Q: What does the starting design look like, and how does it sit on its target, a MoaB/Mog domain-containing protein from Thermocladium?

Target: MFKPSHESPRVEPVFGILIISDSRFRQYLNEGNYGDESGSAAMELLHGVGRTYNPVLVPNNPDSIRGAIATLQSMGANVIITIGGTGVGKRDITVDVVGKLCDKRVDGFGEAFRRLSEAELGPHAFMSRACACVVGDSIIFCLPGSPGAVKLAINSLIKPVILHLLGELIR

Starting design: MSEEEKALKRKLITDISVAAAIKAFFTDSKEKKERYRNILKEMVEYDEDLTLVTLEELREIKSKLEKE

Predicted complex (target, then binder):
């Protein structure tokens, strides 16, 4: 979808990618690597859109999630994409942690994401708590862990609007 | 140990873990990646048993990471 960039202040996107998974964190510690299909998909899709840091992996720990977000912000990330922890399980804490940091909820993102997800998931789409929040000078998108969900969010929602959205944050 | 000391240790462990994770994933050095991964393993052990490490030792680890 086209939107003329001269209508909003231009802000260069700087992407942080935060993967939240106890099982992948344990795998990384034990084996020196982990299965990073979703983070790799995000890197590929964001190529050419803006500077993108390598994905960072943390466990499902509130302090680790908060600390990683703060560190990415201090490095200049104004768009942070979290991957994992958006369900309704006991260990799905990402949305709750980010929600406590949230200055402004961008409810339209989660609504649009769930509507688009219905094509693949049917009624199961409502079980995702995927969301977007303005935190300080950054927008944080909390996405489900699957590569399909990451691709859907980035291609259909984030990439089309991110330059305009960032311009609106600093107005 | 006191609840205050436990809280201080846990905060340092978290700070070190976040810093080490970021450094591990951003560096091209295989030697540094392995060192940061070993730091992460140590932090998991200390978080499971806070008596394995002192506040001074944690502060030293954090300071060393910050100088890199």
């Amino acid at each position: 979808m086209f939107k003329p960039s001269h209508e909003s202040p231009r802000v260069e996107p700087v992407f942080g990618i935060l993967i939240i998974s106890d099982s992948r964190f344990r795998q990384y510690l034990n084996e020196g690597n982990y299965g990073d299909e979703s983070g790799s998909a995000a890197m590929e899709l964001l190529h050419g859109v803006g500077r993108t840091y390598n994905p960072v992996l943390v466990p499902n720990n509130p302090d680790s999630i908060r600390g990683a977000i703060a560190t990415l912000q201090s490095m200049g990330a104004n768009v942070i994409i979290t991957i994992g922890g958006t369900g309704v399980g006991k260990r799905d804490i990402t949305v709750d942690v980010v929600g406590k940091l949230c200055d402004k909820r961008v409810d339209g993102f989660g609504e649009a994401f769930r509507r688009l997800s219905e094509a693949e998931l049917g009624p199961h789409a409502f079980m995702s708590r995927a969301c977007a929040c303005v935190v300080g000078d950054s927008i944080i998108f909390c996405l489900p862990g699957s590569p399909g969900a990451v691709k859907l969010a980035i291609n259909s929602l984030i990439k089309p609007v991110i330059l305009h959205l960032l311009g609106e944050l600093i107005r | 140990m006191s609840e205050e000391e436990k809280a201080l240790k846990r905060k340092l462990i978290t700070d070190i873990s976040v810093a080490a994770a970021i450094k591990a994933f951003f560096t091209d050095s295989k030697e540094k990646k392995e060192r940061y991964r070993n730091i992460l393993k140590e932090m998991v052990e200390y978080d499971e048993d806070l008596t394995l490490v002192t506040l001074e030792e944690l502060r030293e680890i954090k300071s060393k990471l910050e100088k890199e």

A: It is a 68-residue minibinder that meets the target with two helices. Its structures and all the binding effects here come from computation, not experiment.

On the first helix, T14, V18 and I22 follow a target helix running from D63 to M75. Binder F25 and F26 settle around the target strand carrying V56, with F25 also reaching target Y28 and Y34. From the second helix, R37, L40 and K41 gather around target L29.

Q: What does the first round, F25Y, do?

A: It brings a large predicted loss. Binder F25 lies against target Y28, Y34, V56 and L57 and makes a backbone hydrogen bond with N54. With tyrosine, no reliable pose emerges. The added hydroxyl may lack room or a partner in this largely nonpolar spot.

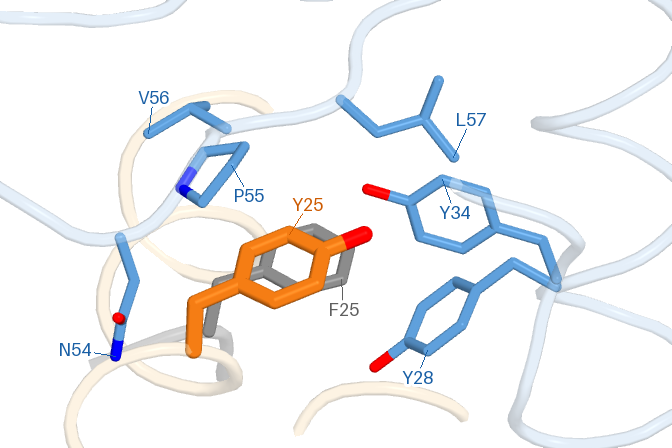
Binder F25Y near target Y28, Y34, V56 and L57, with the old side chain gray, the new one orange and target residues blue. In every panel, a dashed line is a polar contact in that particular model; the text counts only contacts that most of the models share.

Q: How does K33V fare?

A: It ranks lower. Lysine and valine both only graze target Y28, so the contacts don't explain the drop. Valine's weaker preference for helices could contribute.

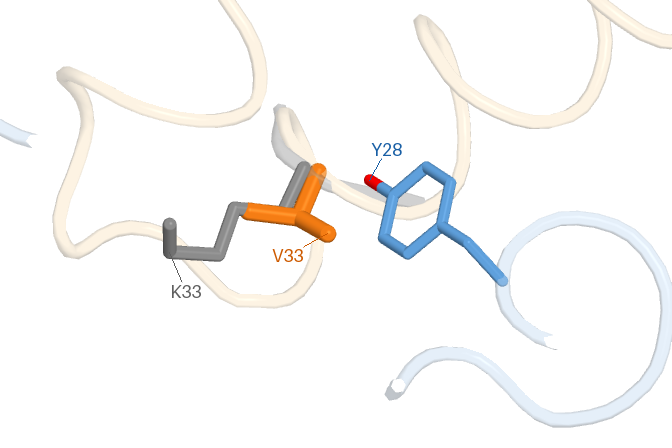
Binder K33V beside target Y28.

Q: And F25D?

A: The predicted loss is large, and the binder has no dependable placement. Aspartate removes the ring that meets target Y28, Y34, V56 and L57, and a charge is probably costly to bury among them.

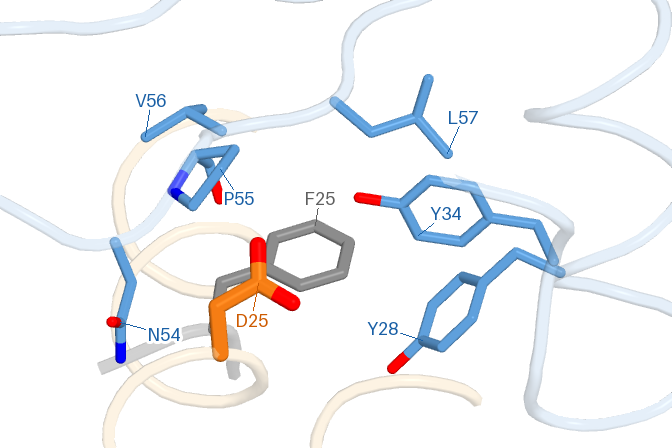
Binder F25D with target Y28, Y34, V56 and L57.

Q: What happens with T14H?

A: Histidine ranks lower than threonine. Both rest against target D63, so the larger ring finds no new partner. The contacts leave the reason for the loss open.

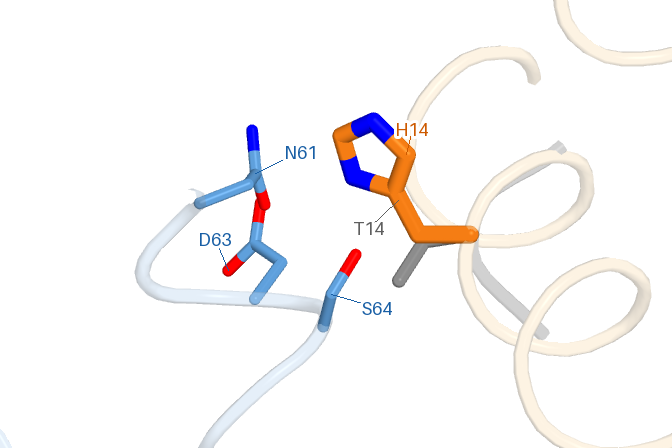
Binder T14H near target N61, D63 and S64.

Q: What about V18I?

A: This is a predicted gain, and I18 enters the working design. Valine meets target S64, G67 and A68, while isoleucine sits against G67 alone, so the gain doesn't come from having more partners. Glycine leaves a shallow hollow on a helix, which the extra carbon may fill better.

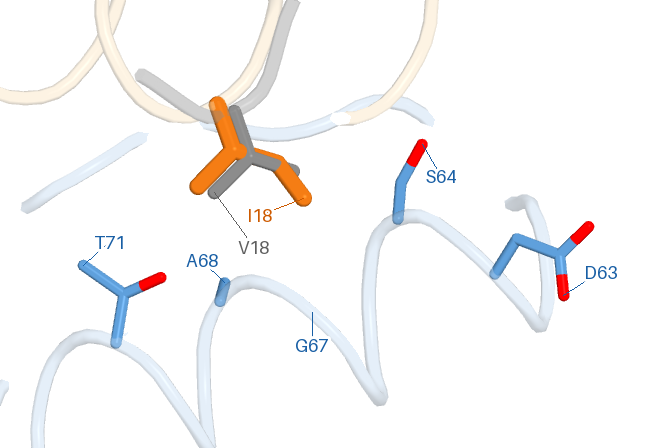
Binder V18I facing target S64, G67 and A68.

Q: With I18 in place, what does F25Y do?

A: It again ranks far lower. The phenylalanine's packing against target Y28, Y34, V56 and L57 gives way to an uncertain pose, so the change at 18 hasn't made tyrosine acceptable.

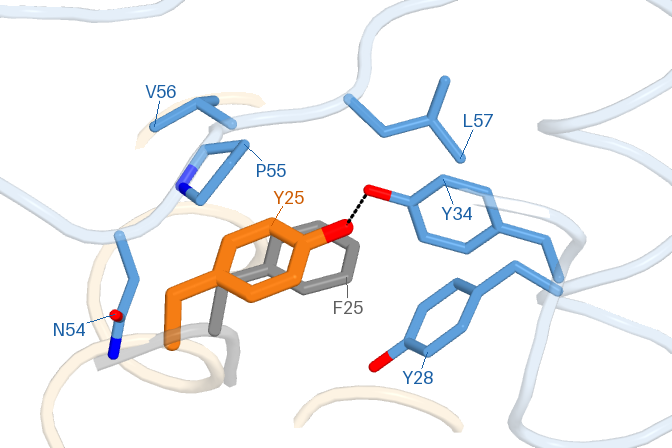
Binder F25Y among target Y28, Y34, V56 and L57.

Q: How does T14N compare?

A: It gives a predicted loss. Asparagine keeps threonine's contact with target D63 and adds a hydrogen bond to that residue's backbone. The bond may not repay the cost of taking a polar group out of water.

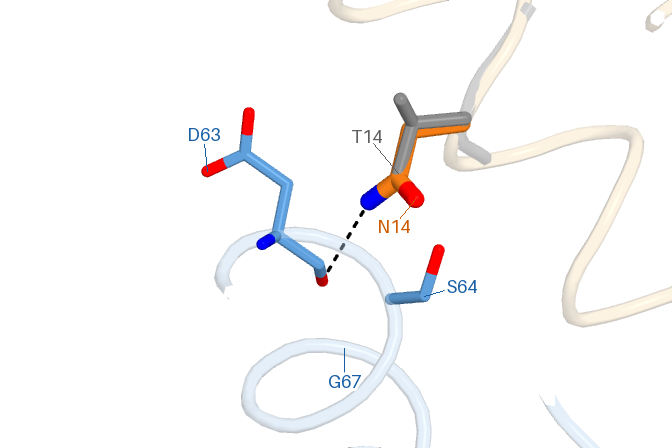
Binder T14N beside target D63, S64 and G67.

Q: What comes of I18T?

A: The design ranks far lower. Threonine leaves target G67 for S64, with which it forms a hydrogen bond. Meanwhile binder I22 loses target M75, binder F25 loses its backbone bond to target N54, and binder F26 loses contact with N54 too. The smaller, polar side chain seems to let the whole helix shift.

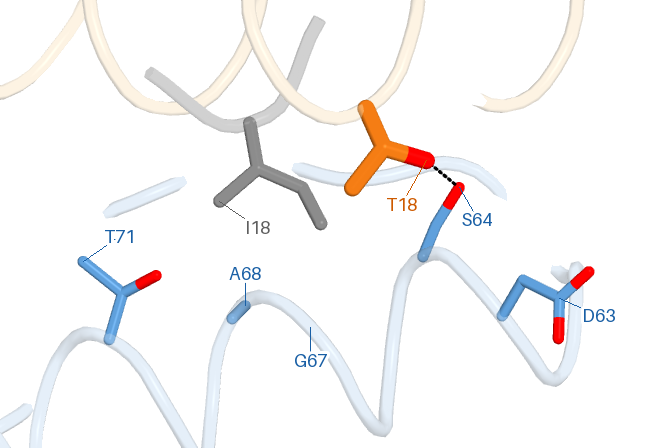
Binder I18T near target S64 and G67.

Q: And R37L, on the second helix?

A: A large predicted loss follows. Arginine lies along target Y28, L29 and G32 and hydrogen-bonds to the L29 backbone. Leucine is shorter and its side chain cannot make that bond, which may be why no convincing pose remains.

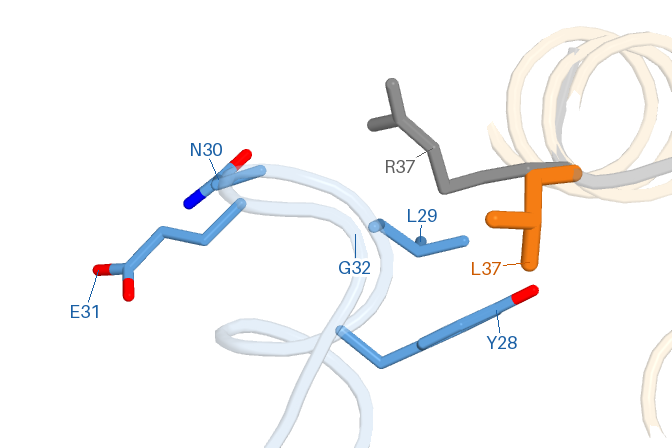
Binder R37L, laid onto the earlier design's pose, near target Y28, L29 and G32.

Q: How does I18F turn out?

A: It ranks far lower. Isoleucine fits against target G67, whereas phenylalanine leaves the binder without a trustworthy pose. A rigid ring is probably too bulky where the helices approach so closely.

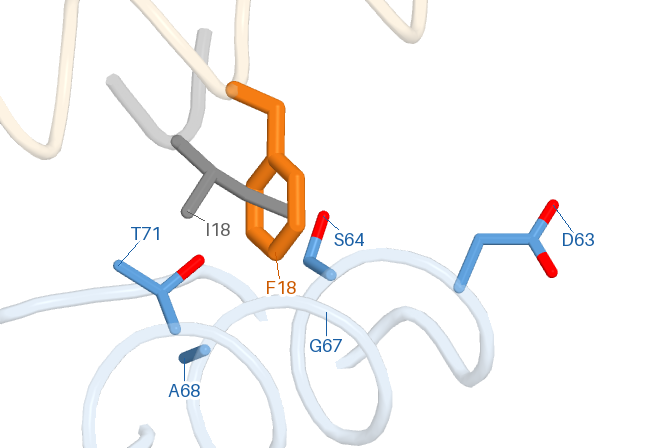
Binder I18F facing target S64, G67 and A68.

Q: What does K33Y do?

A: Tyrosine causes a large predicted loss, and the pose becomes uncertain. Lysine only brushes target Y28, so its contacts say little about why. Since valine also ranks lower, a flexible, charged residue may suit this edge.

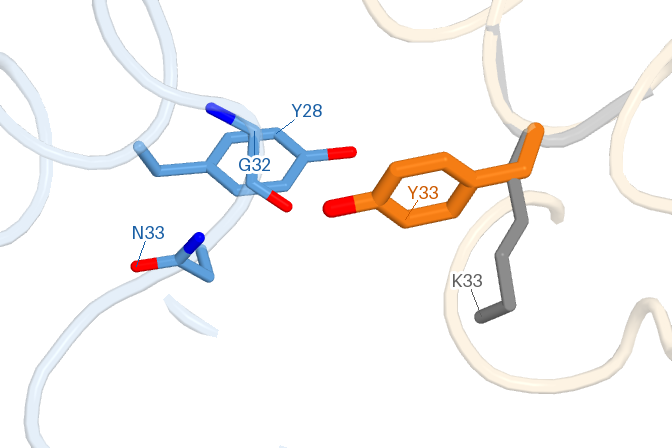
Binder K33Y, laid onto the earlier design's pose, near target Y28, G32 and N33.

Q: And F25H?

A: It falls far below the working design in rank. The backbone bond to target N54 survives, but packing against Y28, Y34, V56 and L57 disappears. Binder F26 also loses target V56, though binder L40 picks up target Y28. With tyrosine and aspartate, this suggests the site needs a wholly nonpolar ring.

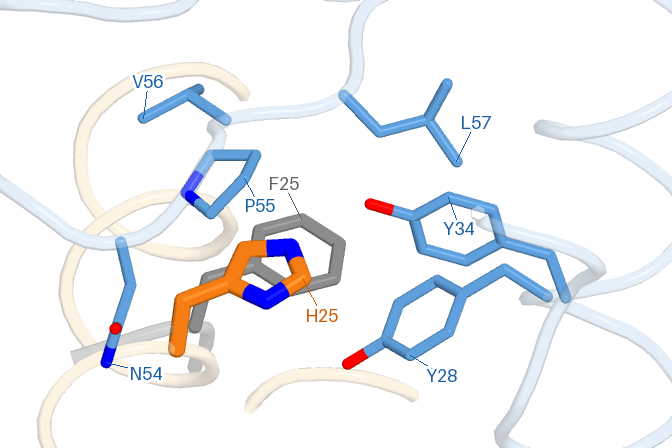
Binder F25H with target Y28, Y34, N54, V56 and L57.

Q: What is the effect of T14V?

A: Valine ranks higher and joins I18 in the working design. It touches target D63 just as threonine does, with a similar shape but a methyl in place of the hydroxyl. Given the losses with histidine and asparagine, a compact nonpolar group appears to suit this spot, perhaps by resting on the aspartate's carbon atoms.

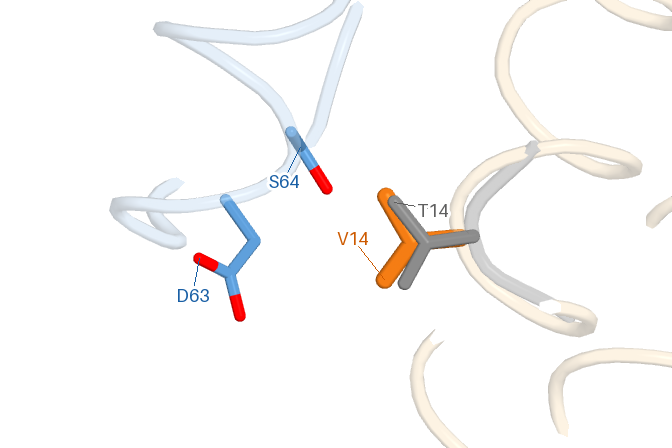
Binder T14V beside target D63 and S64.

Q: How about R37I?

A: The predicted loss is large. Arginine's contacts with target Y28, L29 and G32 are replaced by no clear pose. Like leucine, isoleucine lacks the reach and the hydrogen-bonding tip, and either could matter.

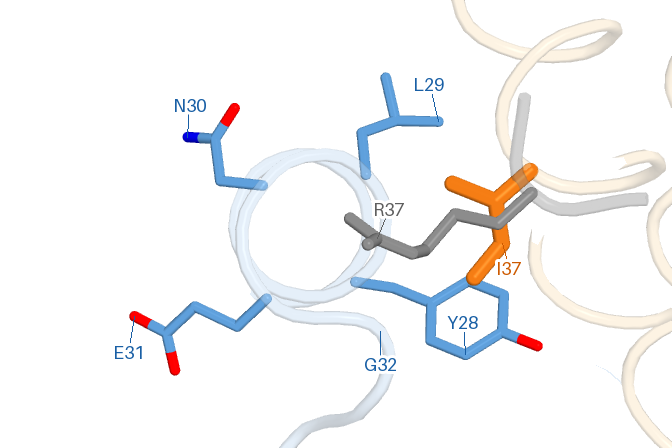
Binder R37I near target Y28, L29 and G32.

Q: Where does K41Q land?

A: It ranks lower. Lysine presses against target L29 and hydrogen-bonds to its backbone, while glutamine hardly reaches it. Losing the packing, the bond or both could account for the drop.

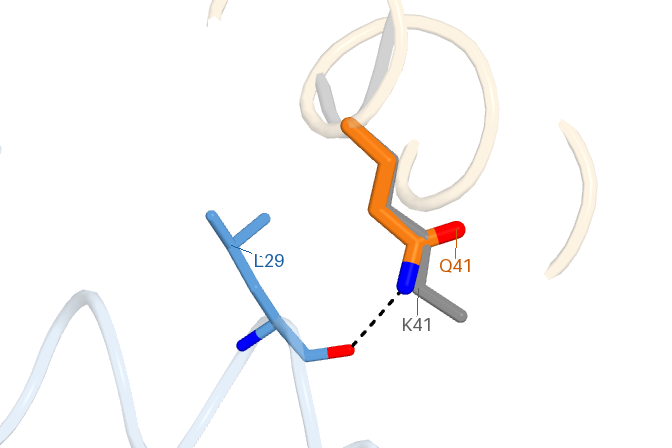
Binder K41Q beside target L29.

Q: What happens with I18Q?

A: There is a large predicted loss. In the working design, which now carries V14, isoleucine meets target S64, G67, A68 and T71. Glutamine yields no reliable pose, plausibly because its polar amide sits poorly between closely packed helices.

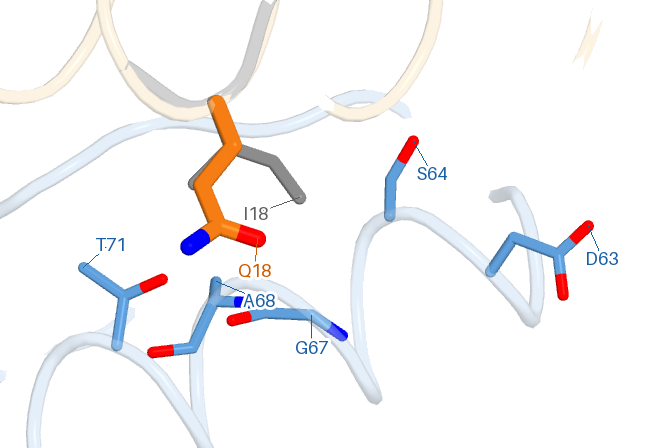
Binder I18Q, laid onto the earlier design's pose, facing target S64, G67, A68 and T71.

Q: And V44I?

A: It ranks far lower. Either side chain only skims the target's own F25 and L29, although binder I18 loses contact with target A68. The extra carbon may disturb how the binder sits, but the contacts hardly explain so large a drop.

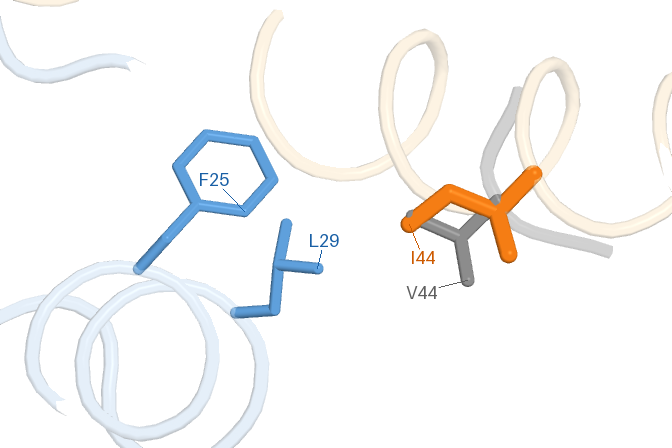
Binder V44I near target F25 and L29.

Q: What does K41I do?

A: The ranking is about unchanged, and the working design keeps lysine. Isoleucine gives up the hydrogen bond to the target L29 backbone but stays packed against that residue. Set beside glutamine, which loses both, this suggests that good nonpolar contact can suffice here.

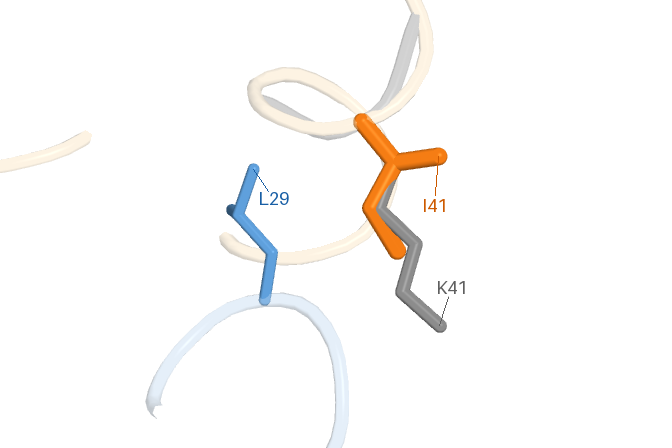
Binder K41I beside target L29.

Q: How does I22F fare?

A: It earns a predicted gain and is carried forward. Phenylalanine keeps isoleucine's contacts with target V56, T71 and M75 and adds A68 and L72, while binder I18 gives up A68. The ring seems to fill a hydrophobic groove between the target's strand and helix more completely.

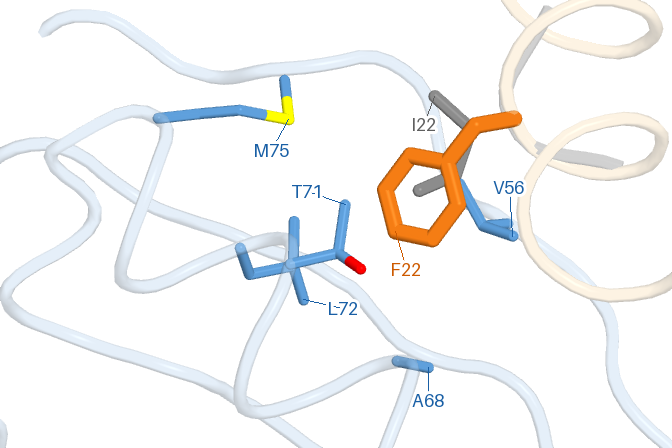
Binder I22F among target V56, A68, T71, L72 and M75.

Q: Which design is best overall?

A: The one combining T14V, V18I and I22F. It ranks far higher than the start, and its interface is predicted with confidence.

Final design: MSEEEKALKRKLIVDISIAAAFKAFFTDSKEKKERYRNILKEMVEYDEDLTLVTLEELREIKSKLEKE

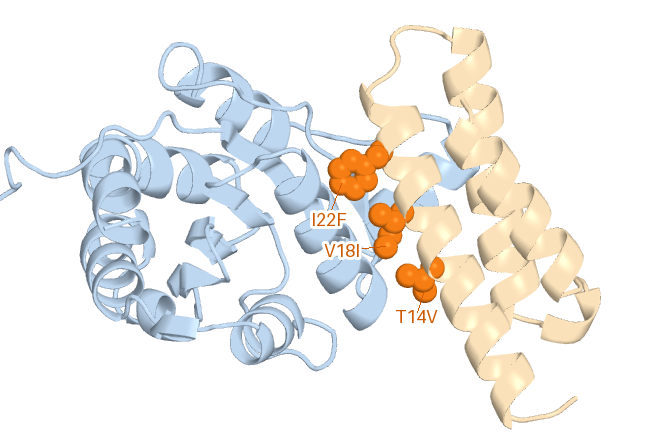
The final complex, with the target pale blue, the binder pale orange and side chains that differ from the start as orange spheres.

Q: So what does this target want from a binder?

A: The predictions favor nonpolar side chains along the first helix, each sized to its site. That means compact valine at 14 against target D63, isoleucine at 18 over target G67, and phenylalanine at 22 in the groove by target V56 and L72. Position 25 needs its phenylalanine against target Y28, Y34, V56 and L57. Binder F26 adds contact with target Y53, N54, V56 and M75, though no round varies it.

The second helix holds target L29. There the predictions favor arginine at 37, with its bond to the target backbone, and lysine or isoleucine at 41, supported by the unvaried L40. Binder K33 and V44 are best retained despite their light contacts.

They disfavor polar groups at 14, 18 and 25, even the ones that add a hydrogen bond. Also to be avoided are an aromatic ring at 18, leucine or isoleucine at 37, and a residue at 41 that falls away from target L29.